Substitutions in an antibody Fv against a Maritimibacter tail terminator

Target, a Maritimibacter tail terminator (possibly one domain of it): MTHPRKAYRDAVRTALSAHADLSGVAACRAWALPKNDEELPAFTVVTRDERAEMDTGDNASRNVELAVVLKCAGGDEIEDTLDGYSEAIEAVVIDVLDSWPTELPFYQVTRVLTQVEGGSKKRIGTLEIHFAITRYADEGAQS

Starting Fv, heavy and light variable domains: VH: QVQLQQSGAELVKPGASVKLSCKASGYIFTRNKMYWVKQRPGQGLEWIGEIDTNTGETNFNEKFKSKATLTVDKSSSTAYMQLSSLTSEDSAVYYCTRGYLQGYWGQGTLVTVSA VL: DIQMTQSPASLSVSVGETVTITCRASENIKGSLAWYQQKQGKSPQLLVYAASNLLDGVPSRFSGSGSGTQYSLKINSLQSEDFGSYYCQHHDSSSLTFGGGTKLEIK

Predicted starting complex, target first:
């Protein structure tokens, strides 16, 4: 049985890896992406935060934060490149969650962050896209 | 609980058309795509195409692009596949399945094309 | 187009044996692979997604593995209910491809 956080990470990572607009972007399992240009572009999928809530009566929910982090190297066009990746990543993650093989989760995009570092000829761009994913547990389920 | 209920078996003549249905329940119909799959007797599974149940946009296996037409009726949560110009090669079981990770499948509809 | 080559096409085995079914992709599919079981006269049932993730309710005697172009489904201690056909499947943004299938029969 796959832990729910691992299930989301693995499904999203494999779907992103298979998408044509991301075919040249390496999929990594690490929390932090490499800094060397030779290892870019690269992305990772992480679940860094989960909050448990109990509503009135019998319902419990888990709010999982899933983030896709991508780094690329580029020049003057790097912001346009990151925007293109942002559109592709959001579309893929939404498709995965809307097509979940069991009960469909509730989700929303909560944050998009872009950072650019480096000099005029060699820039490193970082993109983070965050999704809040809500899942419900059966009454009496172990935490 | 998620269910995909498909229409009953069809016995049709060559050259005719048939329209198969797949009624969804137990989930929000417009949140995912519906996929259609062909299986000839004793053979493997073959993807026909998919339809976005919210927008109506379709994507087909090139082999079936002129054979199959996919539609949806949101009000009844039902997906349809029409097969045209039927030949004996179209005799098969046809499945609908929900989602990118095909976790839920209809029971299949047998189509038999016979003179 | 990505092609999926599944082997063996059929396999005759006894209850209690361990079985491995192999699926090869024509190019690196980066773990985007699922395994399905289809019992005679029934629709396919998802067993494994993302190469190695078991769907809830699938017995732990099933396991998926692989990377790149080579993937396997392993069934340990085969039970009578495990006989049937097995299919690997890959899909991407443009298409969905099944392997040719493996028929698992009682010896």
């Amino acid at each position: 049985m796959t832990h729910p956080r691992k299930a989301y990470r693995d499904a999203v990572r494999t779907a992103l890896s298979a998408h044509a607009d991301l075919s040249g972007v390496a999929a990594c399992r690490a929390w932090a992406l490499p800094k060397n240009d030779e290892e870019l572009p690269a992305f990772t999928v992480v679940t860094r935060d989960e909050r448990a809530e109990m509503d009135t009566g019998d319902n419990a929910s888990r709010n999982v934060e899933l983030a896709v982090v991508l780094k690329c190297a580029g020049g003057d066009e790097i912001e346009d490149t990151l925007d293109g990746y942002s559109e592709a990543i959001e579309a893929v993650v939404i498709d995965v969650l809307d097509s979940w093989p069991t009960e469909l989760p509730f989700y929303q995009v909560t944050r998009v962050l872009t950072q650019v570092e480096g000099g005029s000829k060699k820039r490193i761009g970082t993109l983070e896209i965050h999704f809040a994913i809500t899942r419900y547990a059966d009454e009496g389920a172990q935490s | 609980q998620v269910q995909l209920q498909q229409s009953g078996a069809e016995l049709v003549k060559p050259g005719a058309s048939v329209k198969l249905s797949c009624k969804a329940s137990g989930y929000i119909f417009t949140r995912n795509k519906m996929y259609w799959v062909k299986q000839r007797p004793g053979q493997g599974l073959e993807w026909i195409g998919e339809i976005d149940t919210n927008t109506g946009e379709t994507n087909f296996n090139e082999k079936f692009k002129s054979k199959a037409t996919l539609t949806v009726d949101k009000s009844s949560s039902t997906a349809y596949m029409q097969l045209s110009s039927l030949t004996s090669e179209d005799s098969a079981v046809y499945y609908c399945t929900r989602g990118y990770l095909q976790g839920y499948w209809g029971q299949g509809t047998l189509v038999t094309v016979s003179a | 187009d990505i092609q999926m080559t599944q082997s063996p096409a059929s396999l005759s085995v006894s209850v209690g044996e361990t079985v491995t079914i192999t699926c090869r992709a024509s190019e690196n599919i980066k773990g985007s692979l699922a395994w399905y079981q289809q019992k005679q006269g029934k629709s396919p049932q998802l067993l494994v997604y993302a190469a190695s993730n078991l769907l809830d309710g699938v017995p732990s005697r099933f396991s998926g593995s692989g990377s790149g172009t080579q993937y396997s489904l392993k069934i340990n201690s085969l039970q009578s209910e495990d006989f049937g056909s097995y299919y690997c499947q890959h899909h991407d943004s443009s298409s969905l491809t099944f392997g040719g299938g493996t028929k698992l029969e009682i010896k």

The site spans a helical face of the target around D10, T14 and A18, a second helical stretch from V92 to S99, and the loop from W100 to P105. At the start, heavy R31 forms a salt bridge with target D98, heavy R98, L101 and Y104 meet the loop, and heavy Y100 lies against target A15 and V96. The light chain covers the first helical face and also reaches target P101. Numbering is sequential along each chain, rather than by an antibody scheme.

All structures and binding changes here are computed, and none is measured. Each variant is compared with the parent sequence, meaning the best design up to that point.

The first variant combines heavy Y27G, N32T and Y104F with light S32Y, and scores far below the parent sequence. It has no reliable pose, so its contacts cannot be read. In the parent, heavy N32 hydrogen bonds to the backbone of target D98 and heavy Y104 rests on target P101 and T102, while heavy Y27 and light S32 only graze the target. No single substitution can be blamed.

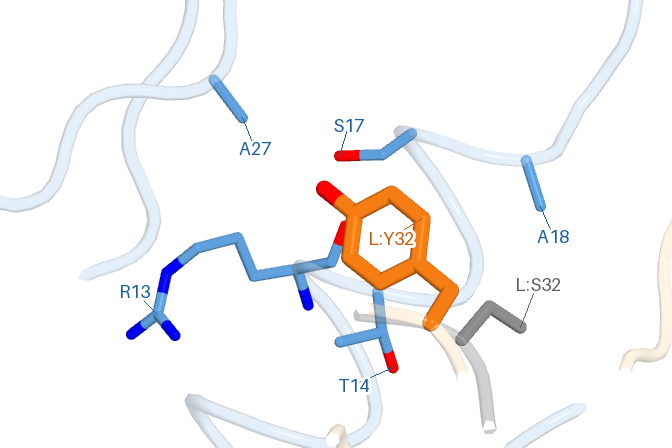
Light S32Y overlaid on the parent pose near target T14, S17 and A18, with the old side chain gray, the new one orange and target residues blue. The close-ups each come from a single predicted structure, whose polar contacts are dashed; the text goes by what most predictions agree on, which may be fewer bonds.

With heavy Y100N and light S93L, predicted binding is much weaker, and the model finds no dependable pose. Asparagine lacks the broad ring that heavy Y100 lays against target A15 and V96, a plausible cost. Light S93, which touches target H19, changes too, so the cause remains open.

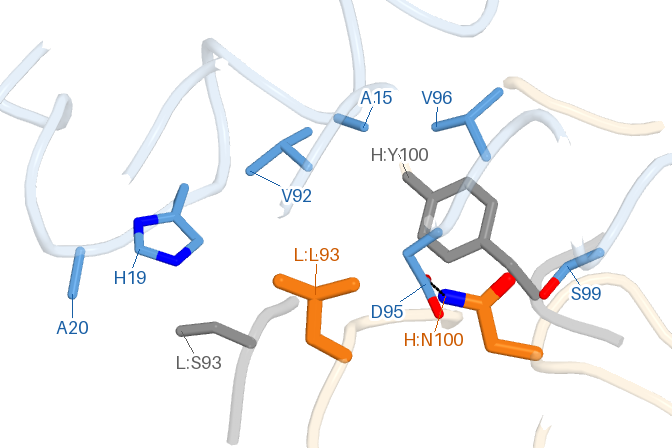
Heavy Y100N and light S93L, with target A15, H19, V92 and V96.

Heavy R31I with heavy Y104L is strongly disfavored by the calculation. The complex is too uncertain to inspect, but isoleucine cannot reproduce the arginine's salt bridge to target D98 or its hydrogen bond to the P105 backbone. Leucine also replaces the ring lying on target P101 and T102.

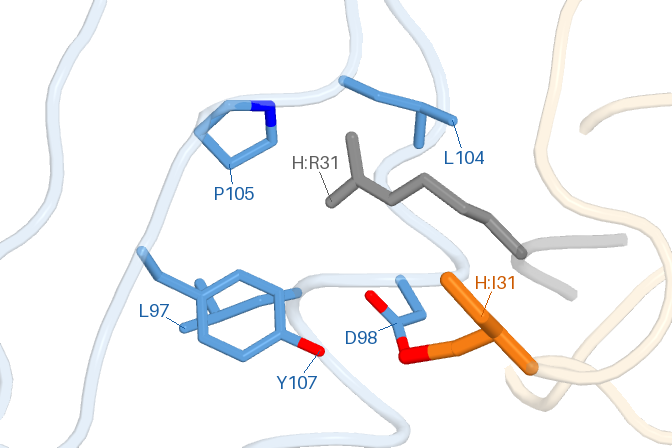
Heavy R31I beside target D98, L104 and P105.

The pair light K30R and S32R is predicted to weaken binding greatly, again without a trustworthy pose. In the parent, light K30 lies on target S17 and hydrogen bonds to the target S23 backbone. Light position 32 faces target T14 and A18, where a long, charged arginine may be hard to accommodate.

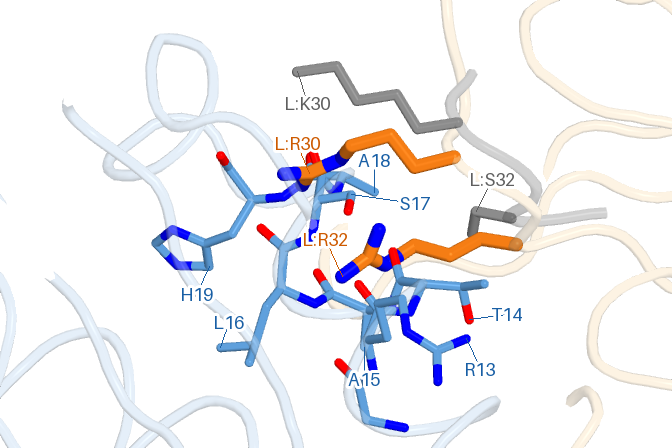
Light K30R and S32R overlaid on the parent pose, near target T14, S17 and A18.

Heavy R98G, on its own, scores far below the parent. The arginine in CDR-H3 hydrogen bonds to the backbone of target W100 and T102 and packs against L104. No reliable pose emerges with glycine, which suggests that this side chain anchors the Fv to the target loop.

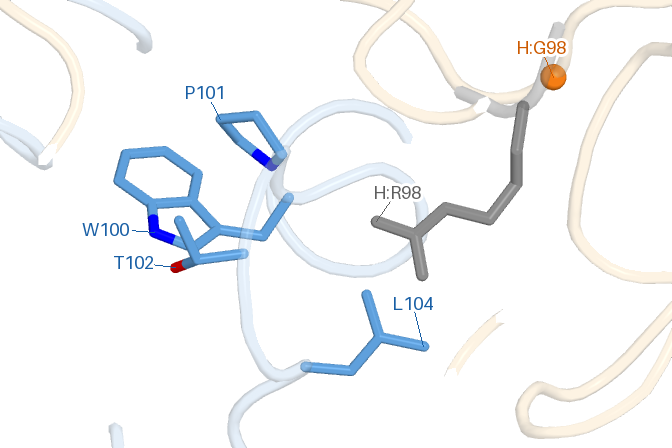
Heavy R98G with target W100, T102 and L104.

A variant carrying heavy R98K and L101F with light G31T and H90N is heavily disfavored. Lysine keeps the charge but bonds to the backbone of target D98, giving up the arginine's loop contacts. Heavy F101 extends the leucine's packing on target W100 and P101 to A11, V96 and S99. Light T31 gains a hydrogen bond to target T14, and light N90 loses a marginal touch on A18. The added contacts evidently do not compensate, and the lost arginine is a likely cost.

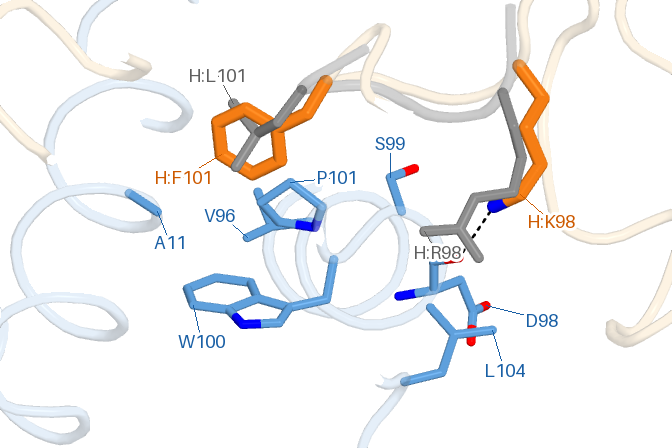
Heavy L101F and R98K among target V96, D98, W100, P101 and L104.

Predicted binding falls sharply with heavy I28L, Y100F and L101F plus light N53Q, and the pose is unresolved. Heavy I28 has no steady contact to lose. The other substitutions remove the hydroxyl of heavy Y100, enlarge the residue against target W100 and P101, and lengthen the amide that bonds to target D10. These changes are chemically mild, and the contacts do not explain so large a drop.

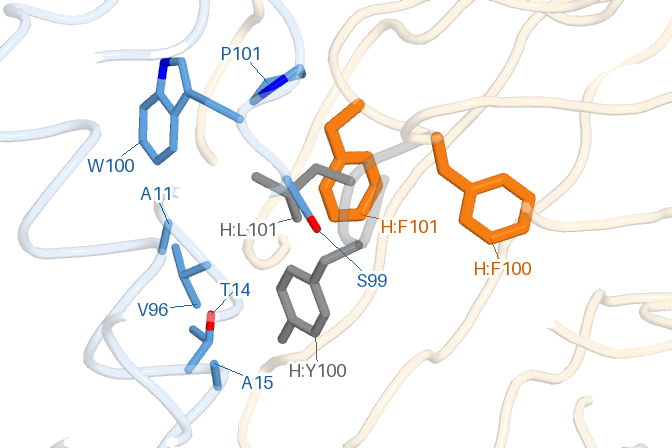
Heavy L101F and Y100F overlaid on the parent pose, near target A15, V96, W100 and P101.

Heavy R31E together with heavy G99L also scores far lower, with no credible pose. Glutamate would put a negative charge beside target D98, the arginine's salt bridge partner. Leucine adds bulk where glycine just brushes target S99. Either could be responsible.

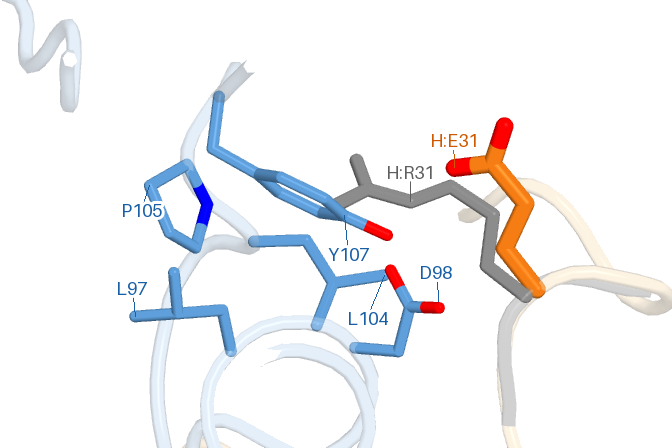
Heavy R31E overlaid on the parent pose, beside target D98, L104 and P105.

Light G31D with light S32N is predicted to strengthen binding. Both original CDR-L1 residues make only glancing contact. Now light D31 forms a salt bridge with target R29, and light N32 packs against target T14 and hydrogen bonds to its backbone. Short polar side chains appear to suit this spot, though their contributions are not separated. Elsewhere, light L54 gains a backbone hydrogen bond to target T2, heavy N32 switches from target D98 to D95, and heavy Y100 leaves V96. Both substitutions enter the parent sequence.

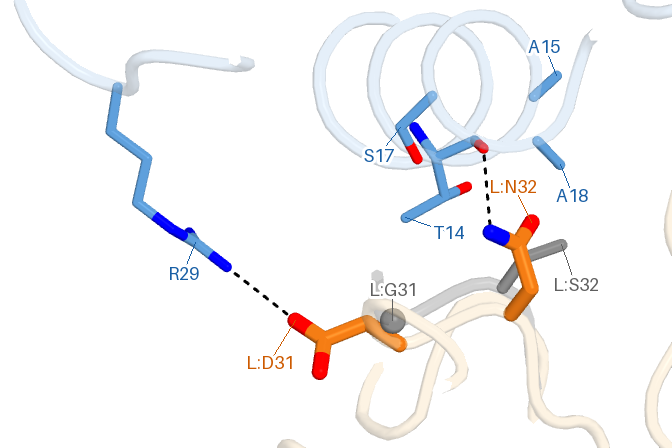
Light S32N and G31D with target T14, A18 and R29.

Heavy Q102S scores above the updated parent and is kept. Neither glutamine nor serine has a steady target contact, so the effect is probably indirect, perhaps through the shape of CDR-H3. Heavy R31 regains its contacts with target L104 and P105, and heavy N32 returns from target D95 to the D98 backbone. Heavy R98 loses a bond to that backbone, and heavy Y100 loses its packing on target A15.

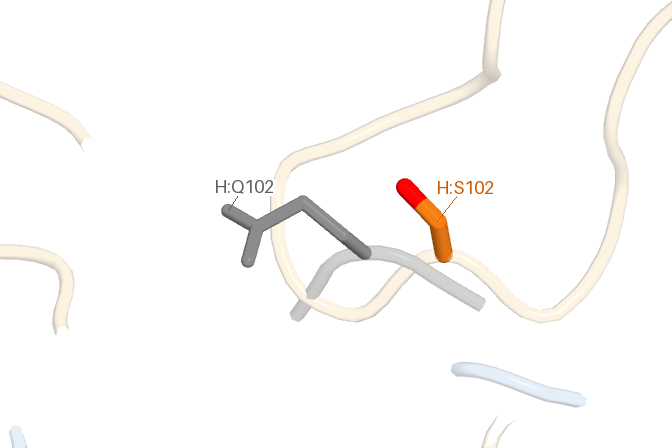
Heavy Q102S, with no target residue near enough to draw.

Heavy G56D leaves predicted binding essentially unchanged. This CDR-H2 position makes no lasting contact with either residue, so the new charge has no apparent partner. The parent keeps its glycine.

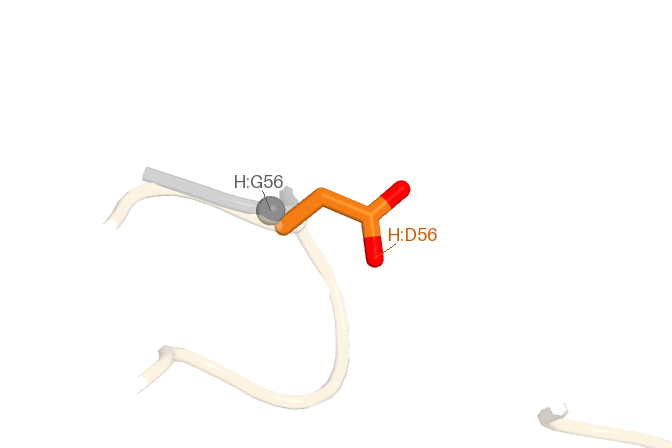
Heavy G56D, with no target residue within drawing range.

The calculation favors the combination of light H91Q, D92S, L96M and S93L. Position 93 moves from target H19 to V92 and D95, where leucine offers a nonpolar surface to the valine. Light positions 91 and 92 lose faint contacts, and 96 remains out of contact. Light K30 gains a hydrogen bond to the target S17 backbone, while light N53 loses its bond to D10. The leucine is a plausible contributor, but it is not isolated, and it appeared earlier in the much weaker variant with heavy Y100N. All four CDR-L3 substitutions carry forward.

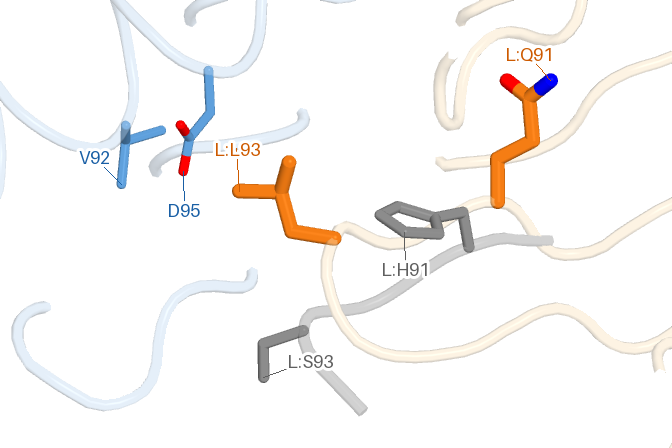
Light S93L and H91Q near target V92 and D95, with the old binder overlaid on the new pose.

For heavy R31H and R98N with light Y49I and L93G, predicted binding is far weaker. Heavy H31 keeps a hydrogen bond to target D98 but loses the salt bridge and the reach to L104 and P105. Heavy N98 only skims target D98 and S99. Light I49 gives up packing on target P101, and light G93 trades V92 and D95 for a backbone bond with A18. The shorter side chains seem to loosen the hold on the target loop in particular.

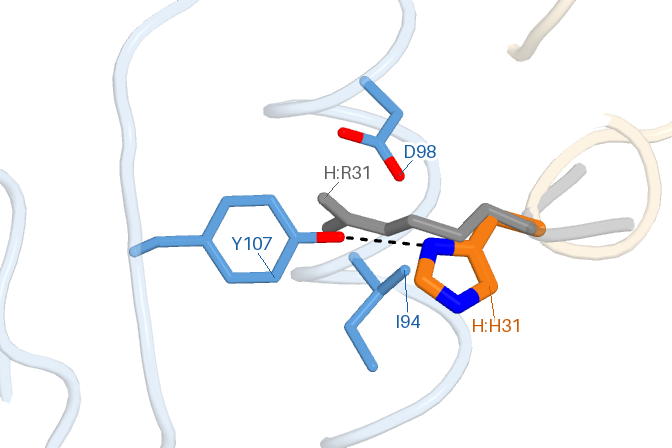
Heavy R31H near target I94, D98 and Y107, with the old binder overlaid on the new pose.

Heavy Y27F with heavy Y100W lands far below the parent. Position 27 grazes target L104 as before. Tryptophan keeps target V96, adds A15 and A18, and makes a backbone hydrogen bond to S99. However, light L54 loses its packing on target M1 and a backbone bond with T2, and light N53 switches from K6 to D10. The larger ring may shift the Fv at the expense of these contacts.

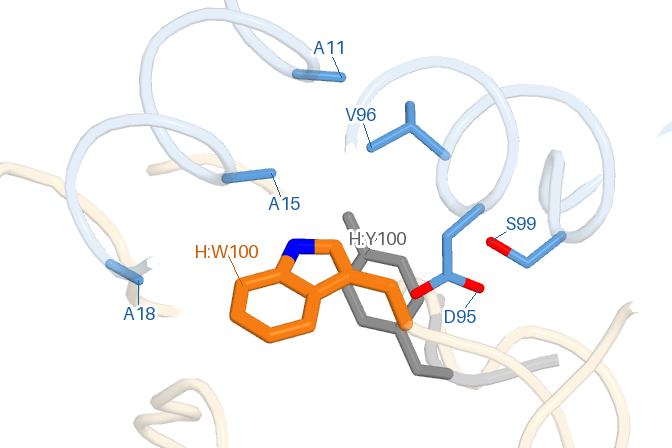
Heavy Y100W with target A15, A18, V96 and S99.

Combining heavy G103L with light D31Y, S52T and L54D is strongly disfavored. Heavy L103 gains contacts with target P101 and T102, and light position 52 stays marginal. Light Y31 still touches target T14 but cannot form the R29 salt bridge, while light D54 loses the leucine's packing on target M1 and a backbone bond with T2. Heavy Y100 and L101 also lose packing. Together, these losses probably outweigh the gain.

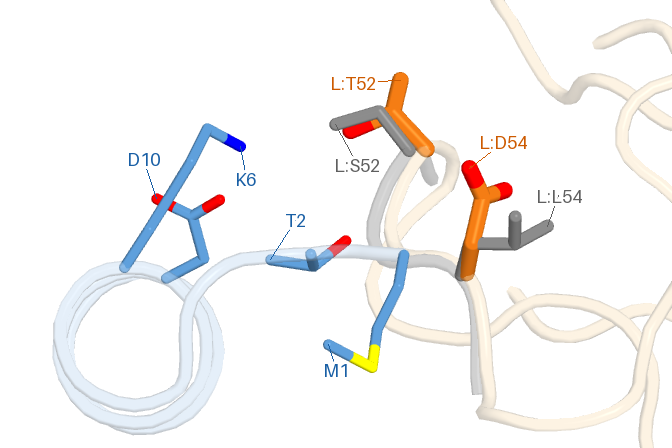
Light L54D and S52T near target M1, T2, K6 and D10.

Heavy R98F alone is predicted to weaken binding severely. The ring cannot donate the arginine's hydrogen bonds to target W100 and T102, and makes only slight contact with D98 and S99. Heavy R31 also loses target L104 and P105. With glycine, lysine and asparagine also appearing in much weaker variants, the position seems to need arginine's reach and hydrogen bonding, beyond bulk or charge alone.

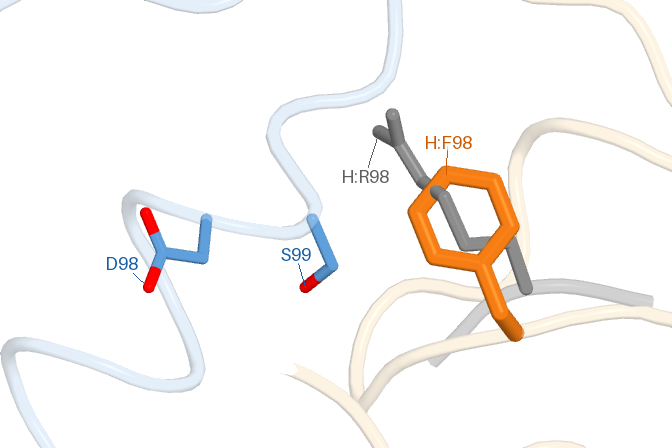
Heavy R98F near target D98 and S99, with the old binder overlaid on the new pose.

Light Y49V plus light N53F scores far beneath the parent. Valine loses the framework tyrosine's contact with target P101. Phenylalanine packs on target T2, A7 and W100, but forfeits the asparagine's hydrogen bond to K6 and its packing on D10. Neighboring light L54 loses contacts with target M1 and T2. A polar residue may fit better beside K6 and D10, though the two substitutions cannot be separated.

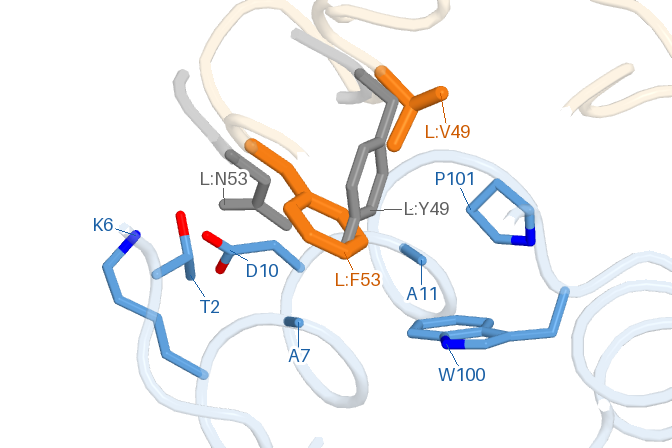
Light N53F and Y49V with target T2, K6, D10, W100 and P101.

The best design carries heavy Q102S and light G31D, S32N, H91Q, D92S, S93L and L96M. It scores far above the starting Fv, and its modelled interface is confident.

Final sequence: VH: QVQLQQSGAELVKPGASVKLSCKASGYIFTRNKMYWVKQRPGQGLEWIGEIDTNTGETNFNEKFKSKATLTVDKSSSTAYMQLSSLTSEDSAVYYCTRGYLSGYWGQGTLVTVSA VL: DIQMTQSPASLSVSVGETVTITCRASENIKDNLAWYQQKQGKSPQLLVYAASNLLDGVPSRFSGSGSGTQYSLKINSLQSEDFGSYYCQHQSLSSMTFGGGTKLEIK

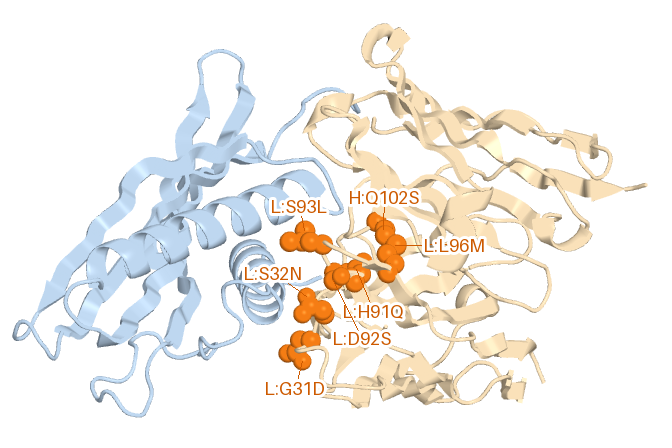
The final complex, with the target pale blue, the binder pale orange and side chains that differ from the start as orange spheres.

Against this target, the predictions most clearly favor arginine at heavy 98, bonding to the backbone of target W100 and T102. With less certainty, since the substitutions came in groups, they favor arginine at heavy 31 for target D98, tyrosine at heavy 100 against V96, and nonpolar or aromatic cover for P101 and T102 from heavy L101 and Y104 and light L46, Y49 and L55.

On the light chain, the favored pattern is an acid at 31 facing target R29, a small amide at 32 against T14, a polar residue at 53 near K6 and D10, and leucines at 54 and 93 against M1 and V92. Serine is favored over glutamine at heavy 102, without direct contact. The calculations argue against replacing either heavy arginine, putting bulky residues at light 32, or enlarging side chains for extra packing when established contacts are lost in exchange.